The antibody Fv in this run was modelled against a patch of a bacterial carrier domain-containing protein made up of a short strand, the loops on either side of it and parts of the neighbouring helices. All the structures and binding effects below were computed, and none was measured.

Target: MTEILLKIINEILDRNGKESLQTLDVQLSLRNDLGFDSLDLAVLTVKIEDQFGIDIFQNGIVDKVYEIINVVSRSE

Starting VH and VL: VH: QVQLVQSGAEVKETGESLNISCKVSGNDVYGSQISWVRQMPGNGLEWMGRIDFEDSKINYRPSFQGHVTISADKSTSTAYLQWRSLKASDTAMYYCARGRLIITANSGTVYIIDIWGQGTMVTVSS VL: EIVMTQSPLTLPVTPGAPASISCRSSQSVVNDDGNNLLDWYLQKPGQSPQLLIYLASLRYSGVPDRFSGSGSGTDFTLKISRVEAEDVGVYYCMQDLKLADFGQGTRLEIK

The predicted pose of the binder on its target:
Amino acid sequence: MTEILLKIINEILDRNGKESLQTLDVQLSLRNDLGFDSLDLAVLTVKIEDQFGIDIFQNGIVDKVYEIINVVSRSE
Amino acid sequence: QVQLVQSGAEVKETGESLNISCKVSGNDVYGSQISWVRQMPGNGLEWMGRIDFEDSKINYRPSFQGHVTISADKSTSTAYLQWRSLKASDTAMYYCARGRLIITANSGTVYIIDIWGQGTMVTVSS
Amino acid sequence: EIVMTQSPLTLPVTPGAPASISCRSSQSVVNDDGNNLLDWYLQKPGQSPQLLIYLASLRYSGVPDRFSGSGSGTDFTLKISRVEAEDVGVYYCMQDLKLADFGQGTRLEIK
């Protein structure tokens, strides 16, 4: 699970011309730290659903990496 | 952004108790640990133990177990280091340091100590 | 407990010259996932320690690229490609497998 999440985030960073992360701090903000805009968040949602079968925004706002981990882990 | 703010310097006598604190501000404490590190005058760094905010699990270096108590209050994001009976050899600078949880490329999770408090000088006279 | 042995203990360096600090552990510091749990810290005079390198080779945010770490298992090295005056202080390696252990420190001095 964690390897796939890092890969997905790096794919989005690469599309934005940003350097890939070698590690993923679970406290990072998608918006403020990774600089994801609405399109990036939509891409993230699609990629997470394709991998894990869940919509991470279904039950509210998600911004911190650990919030994604908690949602995905709950569905395991 | 994230800061560790420690309580002020202490001047004590042998046999007295002491509680020093380390408050984490600027972020919630999810995926965080607090380590306590001693630096005796003129000496290097010595890890004493740590507490995990998520499960309250405490790991002590054996030489400190029974001499100090590490605790935390998740609701105030504060970790504590306590002595019931200070010794002159407890004279030192005490740092708290945050371990943050990261995901590694090989599907592991690890903690790294990345942010340190300003230190609390404790002076114990006989 | 894992004994962390640094060498040299004192390192006088001419400004602009390279520096190399060795750290050896008495046991492997590799965890079950294959990560080298070996970090490097700098304590500048009168300051708290600061993280330079984590997981043996990863540079912490804001650390200049003249700092690099290498090694695996039990043998690790911190290198500074060109020493600057601001690099003065005591360098510590630390392992964090279960209990953390610091090396005894290497004092970098400008000569």

H: and L: mark the binder's heavy and light chains, and residues without a prefix belong to the target. Numbering runs sequentially along each chain and follows no antibody scheme. The starting design could not be placed on the target with confidence. Each variant was built on the best design so far, the working design, and compared with it.

H:S107G, in CDR-H3, improved predicted binding. The model now settled on a pose, with the backbone of H:G107 hydrogen bonding to T2 in the target's first helix. Glycine has no side chain and allows unusual backbone angles, which may have let the loop fit against the helix. This became the working design.

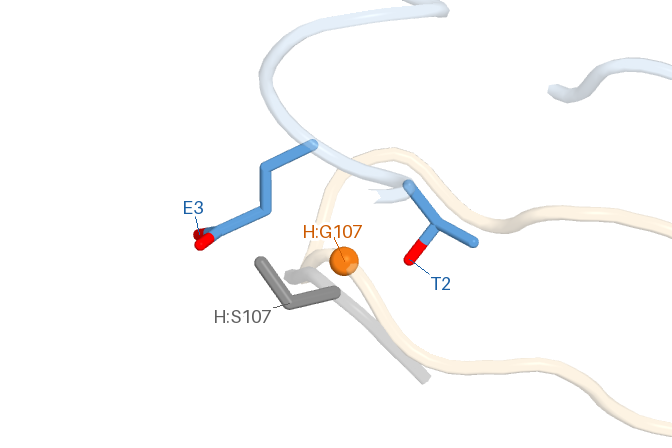
H:S107G beside T2 and E3, with the old side chain in gray, the new one in orange and the target's residues in blue. Dashes in these pictures mark polar contacts in a single prediction; the text counts only contacts that most of the models share.

With H:S32Y, in CDR-H1, the binder was expected to grip more loosely. The serine had made no consistent contact, and the tyrosine variant had no reliable pose, so the contacts offered no explanation. The edit was set aside.

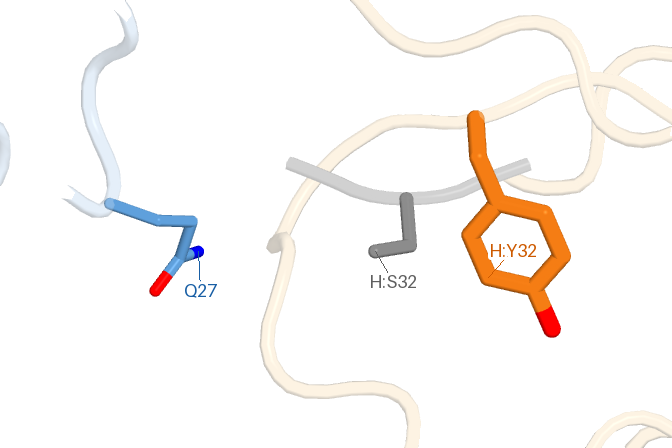
H:S32Y shown with Q27.

For H:N106F/H:G108L, the modelled interface came out far worse. These CDR-H3 residues had only grazed E3 and T2, respectively, and the variant could no longer be placed reliably. Two bulky hydrophobic side chains may have crowded the turn, though neither was tried alone. Both were dropped.

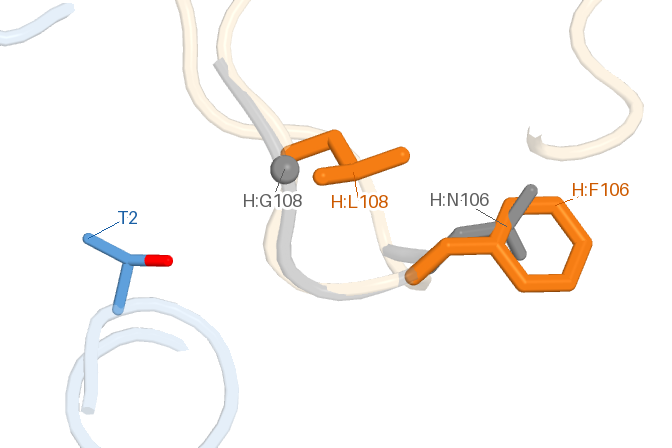
H:N106F/H:G108L shown with T2.

H:A105P, also in CDR-H3, left predicted binding about the same. Alanine's backbone hydrogen bond with Q22 gave way to light contact with E3, L6, Q22 and T23, while H:D28 gained a salt bridge to K64. The loss and gain may have cancelled, and the working design kept alanine.

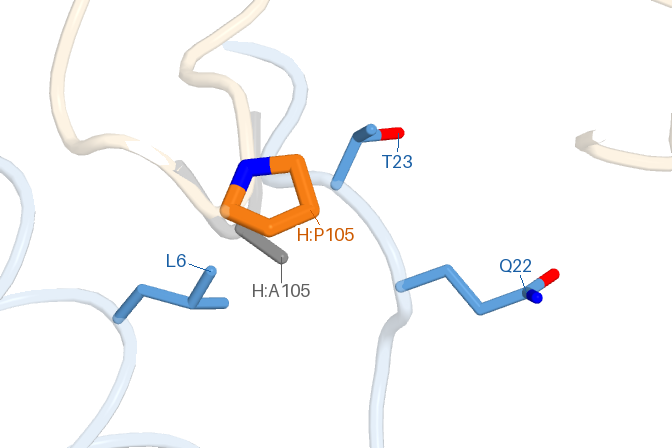
H:A105P shown with L6, Q22 and T23.

After H:R100K, the binder was predicted to hold on more tightly. Both arginine and lysine at this CDR-H3 position packed against D25 on the target's strand and formed a salt bridge with it. Lysine's smaller charged group may have fitted better, but the contacts did not distinguish them. The edit was carried forward.

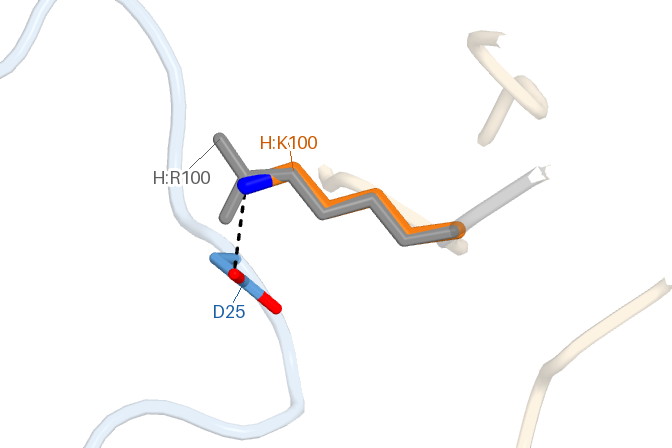
H:R100K shown with D25.

The computed interface for L:L55F, in CDR-L2, was worse. Leucine had only brushed T23, whereas phenylalanine packed against it. The extra contact does not explain the decline, but it shows that touching more of the target need not help. Leucine stayed.

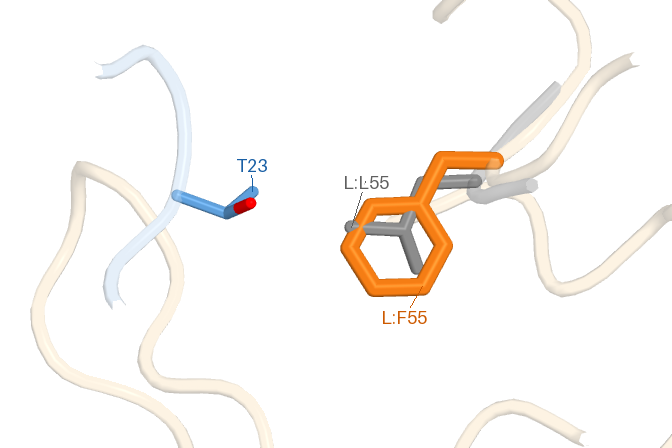
L:L55F shown with T23.

H:G107L greatly impaired predicted binding. Glycine had hydrogen bonded to T2 through its backbone, and with leucine there was no dependable pose. Since serine had not given one either, this position probably needed glycine's flexibility or its lack of bulk. Glycine was retained.

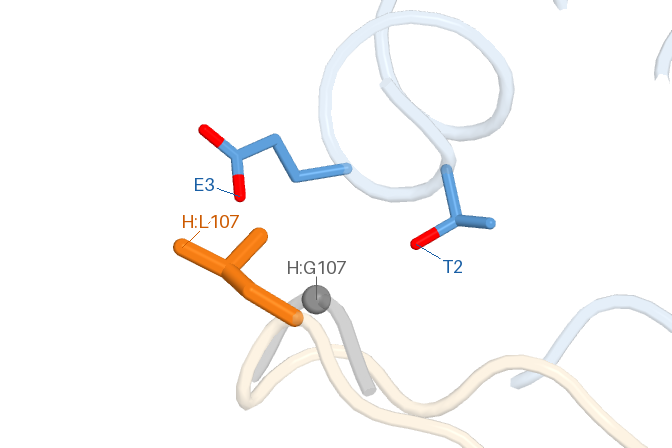
H:G107L shown with T2 and E3.

With H:I102R/H:I103K, in CDR-H3, the expected grip was far looser. H:I102 had packed against T23 and D25, and H:I103 against T2, L24 and V26, with a backbone hydrogen bond to L24. The variant had no trustworthy pose. Putting a charge on the largely hydrophobic surface under H:I103 was plausibly costly, and the nearby acidic D25 evidently did not rescue the pair. The two effects could not be separated, and both edits were discarded.

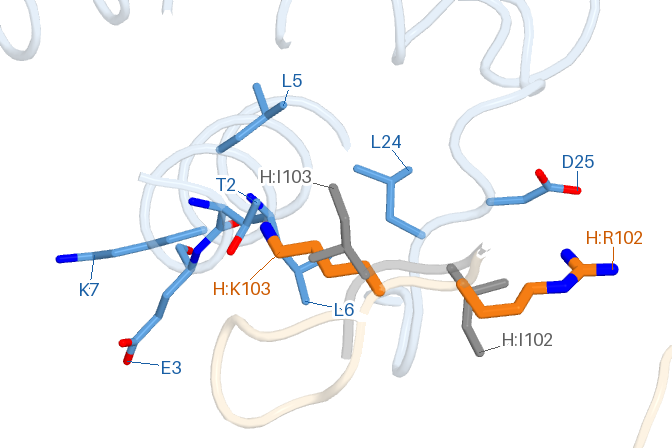
H:I102R/H:I103K laid onto the earlier design's pose, with T2, L6, L24 and D25 among the target residues drawn.

For H:L101F/L:L58I, the modelled interface was poorer. In CDR-H3, phenylalanine still packed against V26 but lost the backbone hydrogen bond that leucine had made with it. In CDR-L2, position L:58 leaned on Q22 both before and after. The missing bond was the visible suspect, though either edit could have contributed, and neither was kept.

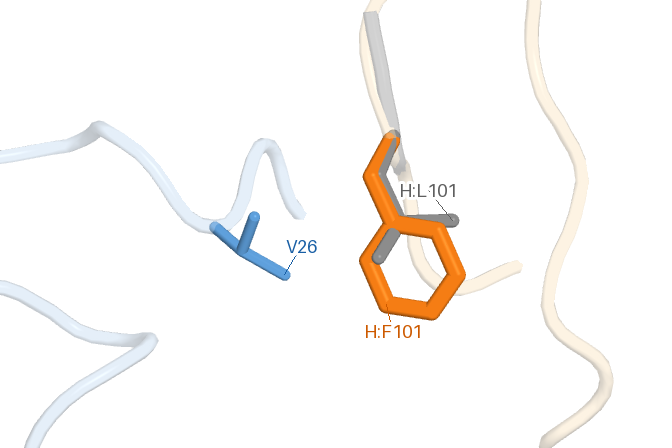
H:L101F shown with V26.

H:I102L improved predicted binding. Leucine packed against T23 and D25 just as isoleucine had, so the contacts gave no clear reason. Moving the branch one carbon farther from the backbone may have eased the fit along the strand. It joined the working design.

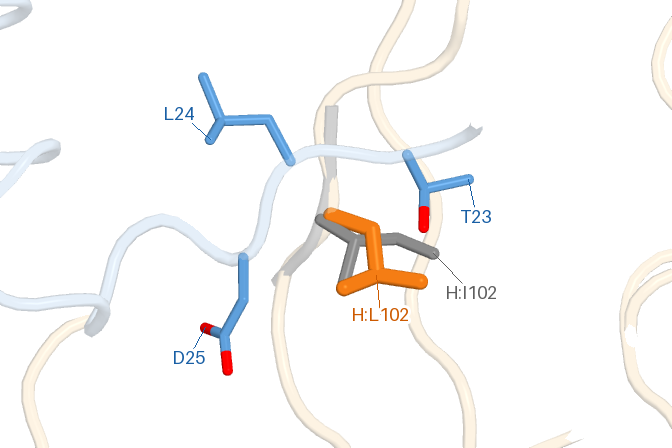
H:I102L shown with T23, L24 and D25.

Once H:S32Y/H:A105V was made, the binder was predicted to grip far more tightly. H:Y32 packed against Q27, where serine had made no lasting contact. Alanine had by now only skimmed E3, L6 and Q22, whereas H:V105 packed against L6 and Q22 and made a backbone hydrogen bond with Q22. Elsewhere, H:D28 gained a salt bridge to K64 and the H:G108 backbone bonded to T2, while H:N27 lost a hydrogen bond to Q27.

Both edits were carried forward. H:S32Y alone had fared worse in an earlier background, so its effect may have depended on the valine or on the intervening edits. H:A105V was never tried alone, which left the credit with the pair.

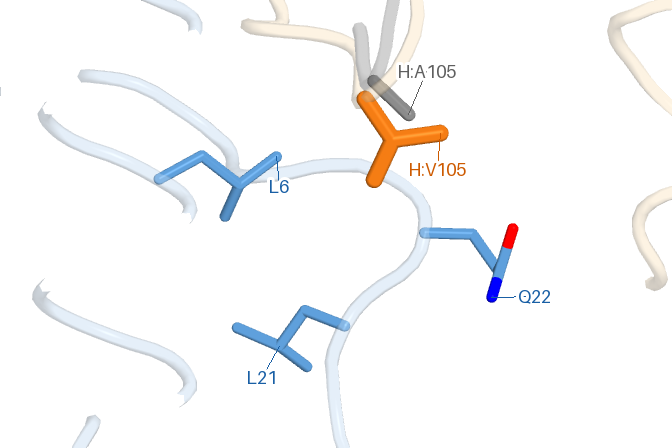
H:A105V shown with L6, L21 and Q22.

The computed interface for H:L101F/H:T104V was worse. Valine packed against T23, where threonine had only lightly touched L6, Q22 and T23, but phenylalanine again gave up the backbone bond with V26. H:V29 gained packing on Y66, while H:D28 lost its salt bridge to K64 and its hydrogen bond and packing with Y66. Two poorer variants now shared H:L101F, which cast suspicion on it without isolating it. The working design stood.

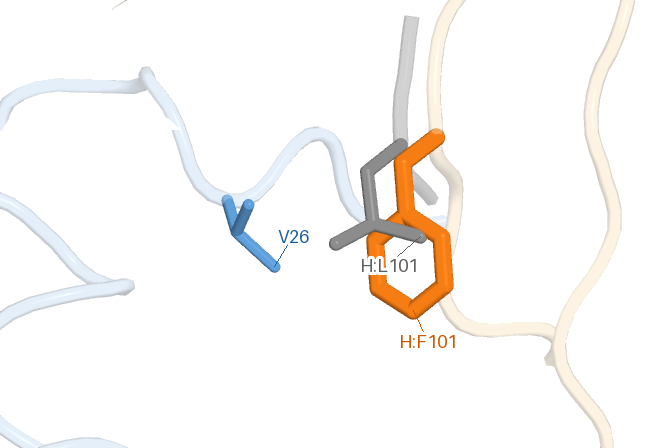
H:L101F shown with V26.

H:V105T sharply impaired predicted binding. Threonine still packed against L6 and Q22, but the backbone bond with Q22 disappeared, as did the hydrogen bond from H:D28 to Q27 and the packing of H:Y32 on Q27. Threonine is shaped much like valine, with a hydroxyl in place of one methyl, so polarity beside the hydrophobic L6 was the likely problem. Valine stayed.

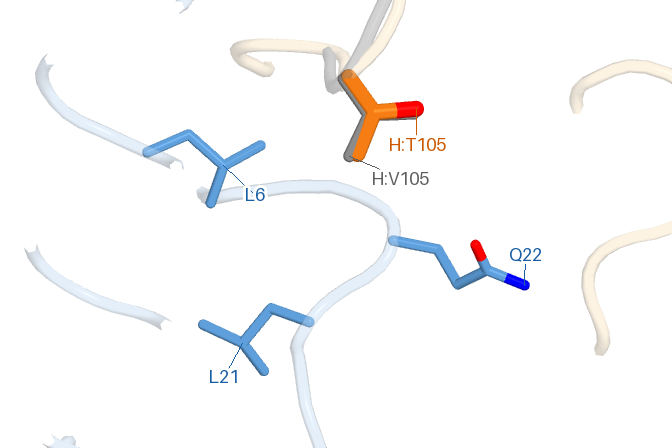
H:V105T shown with L6, L21 and Q22.

With H:L102A, the binder was expected to hold far more loosely. Leucine's packing on T23 and D25 dwindled to faint contact from T23 through V26. H:Y32 also lost its packing on Q27, H:V105 its packing on L6, and H:G108 its bond to T2. Such widespread losses suggested that the larger side chain had helped seat the whole loop, and leucine was retained.

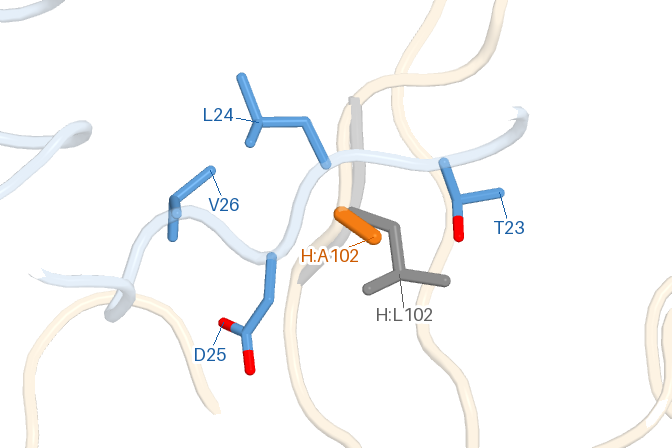
H:L102A shown with T23, L24, D25 and V26.

For H:Y32E, the modelled interface was far worse. Glutamate hardly reached Q27, against which the tyrosine had packed. H:D28 lost its salt bridge to K64, and H:Y30 lost packing on V26 while gaining it on N70. In this background the ring seemed to support the CDR-H1 contacts in a way a flexible acidic side chain could not. Tyrosine stayed.

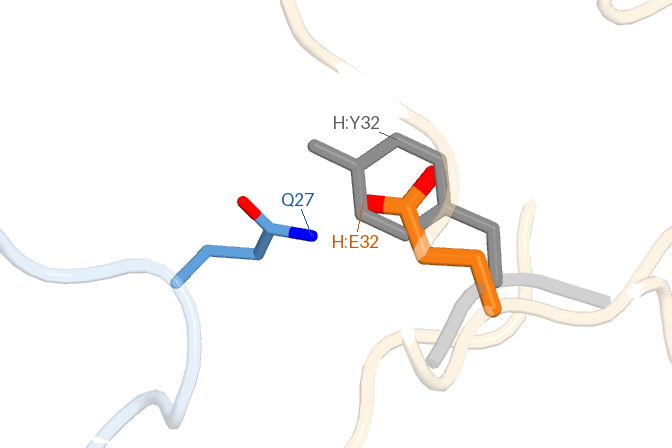
H:Y32E shown with Q27.

The best design overall carried H:S32Y/H:R100K/H:I102L/H:A105V/H:S107G and an unchanged light chain. It was predicted to bind far better than the start, and its interface was modelled with confidence.

Final VH and VL: VH: QVQLVQSGAEVKETGESLNISCKVSGNDVYGYQISWVRQMPGNGLEWMGRIDFEDSKINYRPSFQGHVTISADKSTSTAYLQWRSLKASDTAMYYCARGKLLITVNGGTVYIIDIWGQGTMVTVSS VL: EIVMTQSPLTLPVTPGAPASISCRSSQSVVNDDGNNLLDWYLQKPGQSPQLLIYLASLRYSGVPDRFSGSGSGTDFTLKISRVEAEDVGVYYCMQDLKLADFGQGTRLEIK

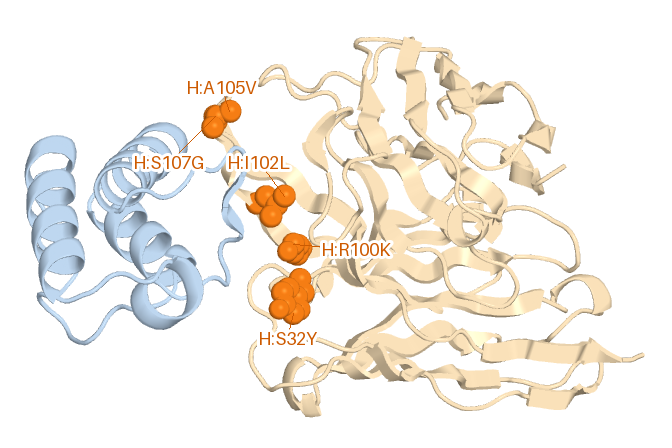
The whole final complex, with the target in pale blue, the binder in pale orange and the side chains that differ from the start as orange spheres.

The predictions favored a CDR-H3 lying along the target from Q22 to V26, held by backbone hydrogen bonds from H:V105 to Q22, H:I103 to L24 and H:L101 to V26. Its side chains were best kept aliphatic, with leucine at H:101 against V26, leucine at H:102 over T23 and D25, isoleucine at H:103 against T2, L6 and L24, and valine at H:105 against L6 and Q22. Lysine was preferred over arginine at H:100, opposite D25. The turn favored glycine at H:107, next to H:G108, whose backbone bonded to T2.

CDR-H1 covered the other end of the site. The aromatic H:Y32 rested on Q27, H:Y30 packed against V26 and Y66 and hydrogen bonded to Q27 and N70, and the acidic H:D28 paired with K64 while bonding to Q27 and Y66. The light chain added L:Y54 at T23 and L:L58 at Q22.

The predictions argued against a leucine at H:107, threonine at H:105, alanine at H:102, glutamate at H:32 and phenylalanine at L:55. On the weaker evidence of paired edits, they also disfavored positive charges at H:102 and H:103, bulk at H:106 and H:108, and phenylalanine at H:101.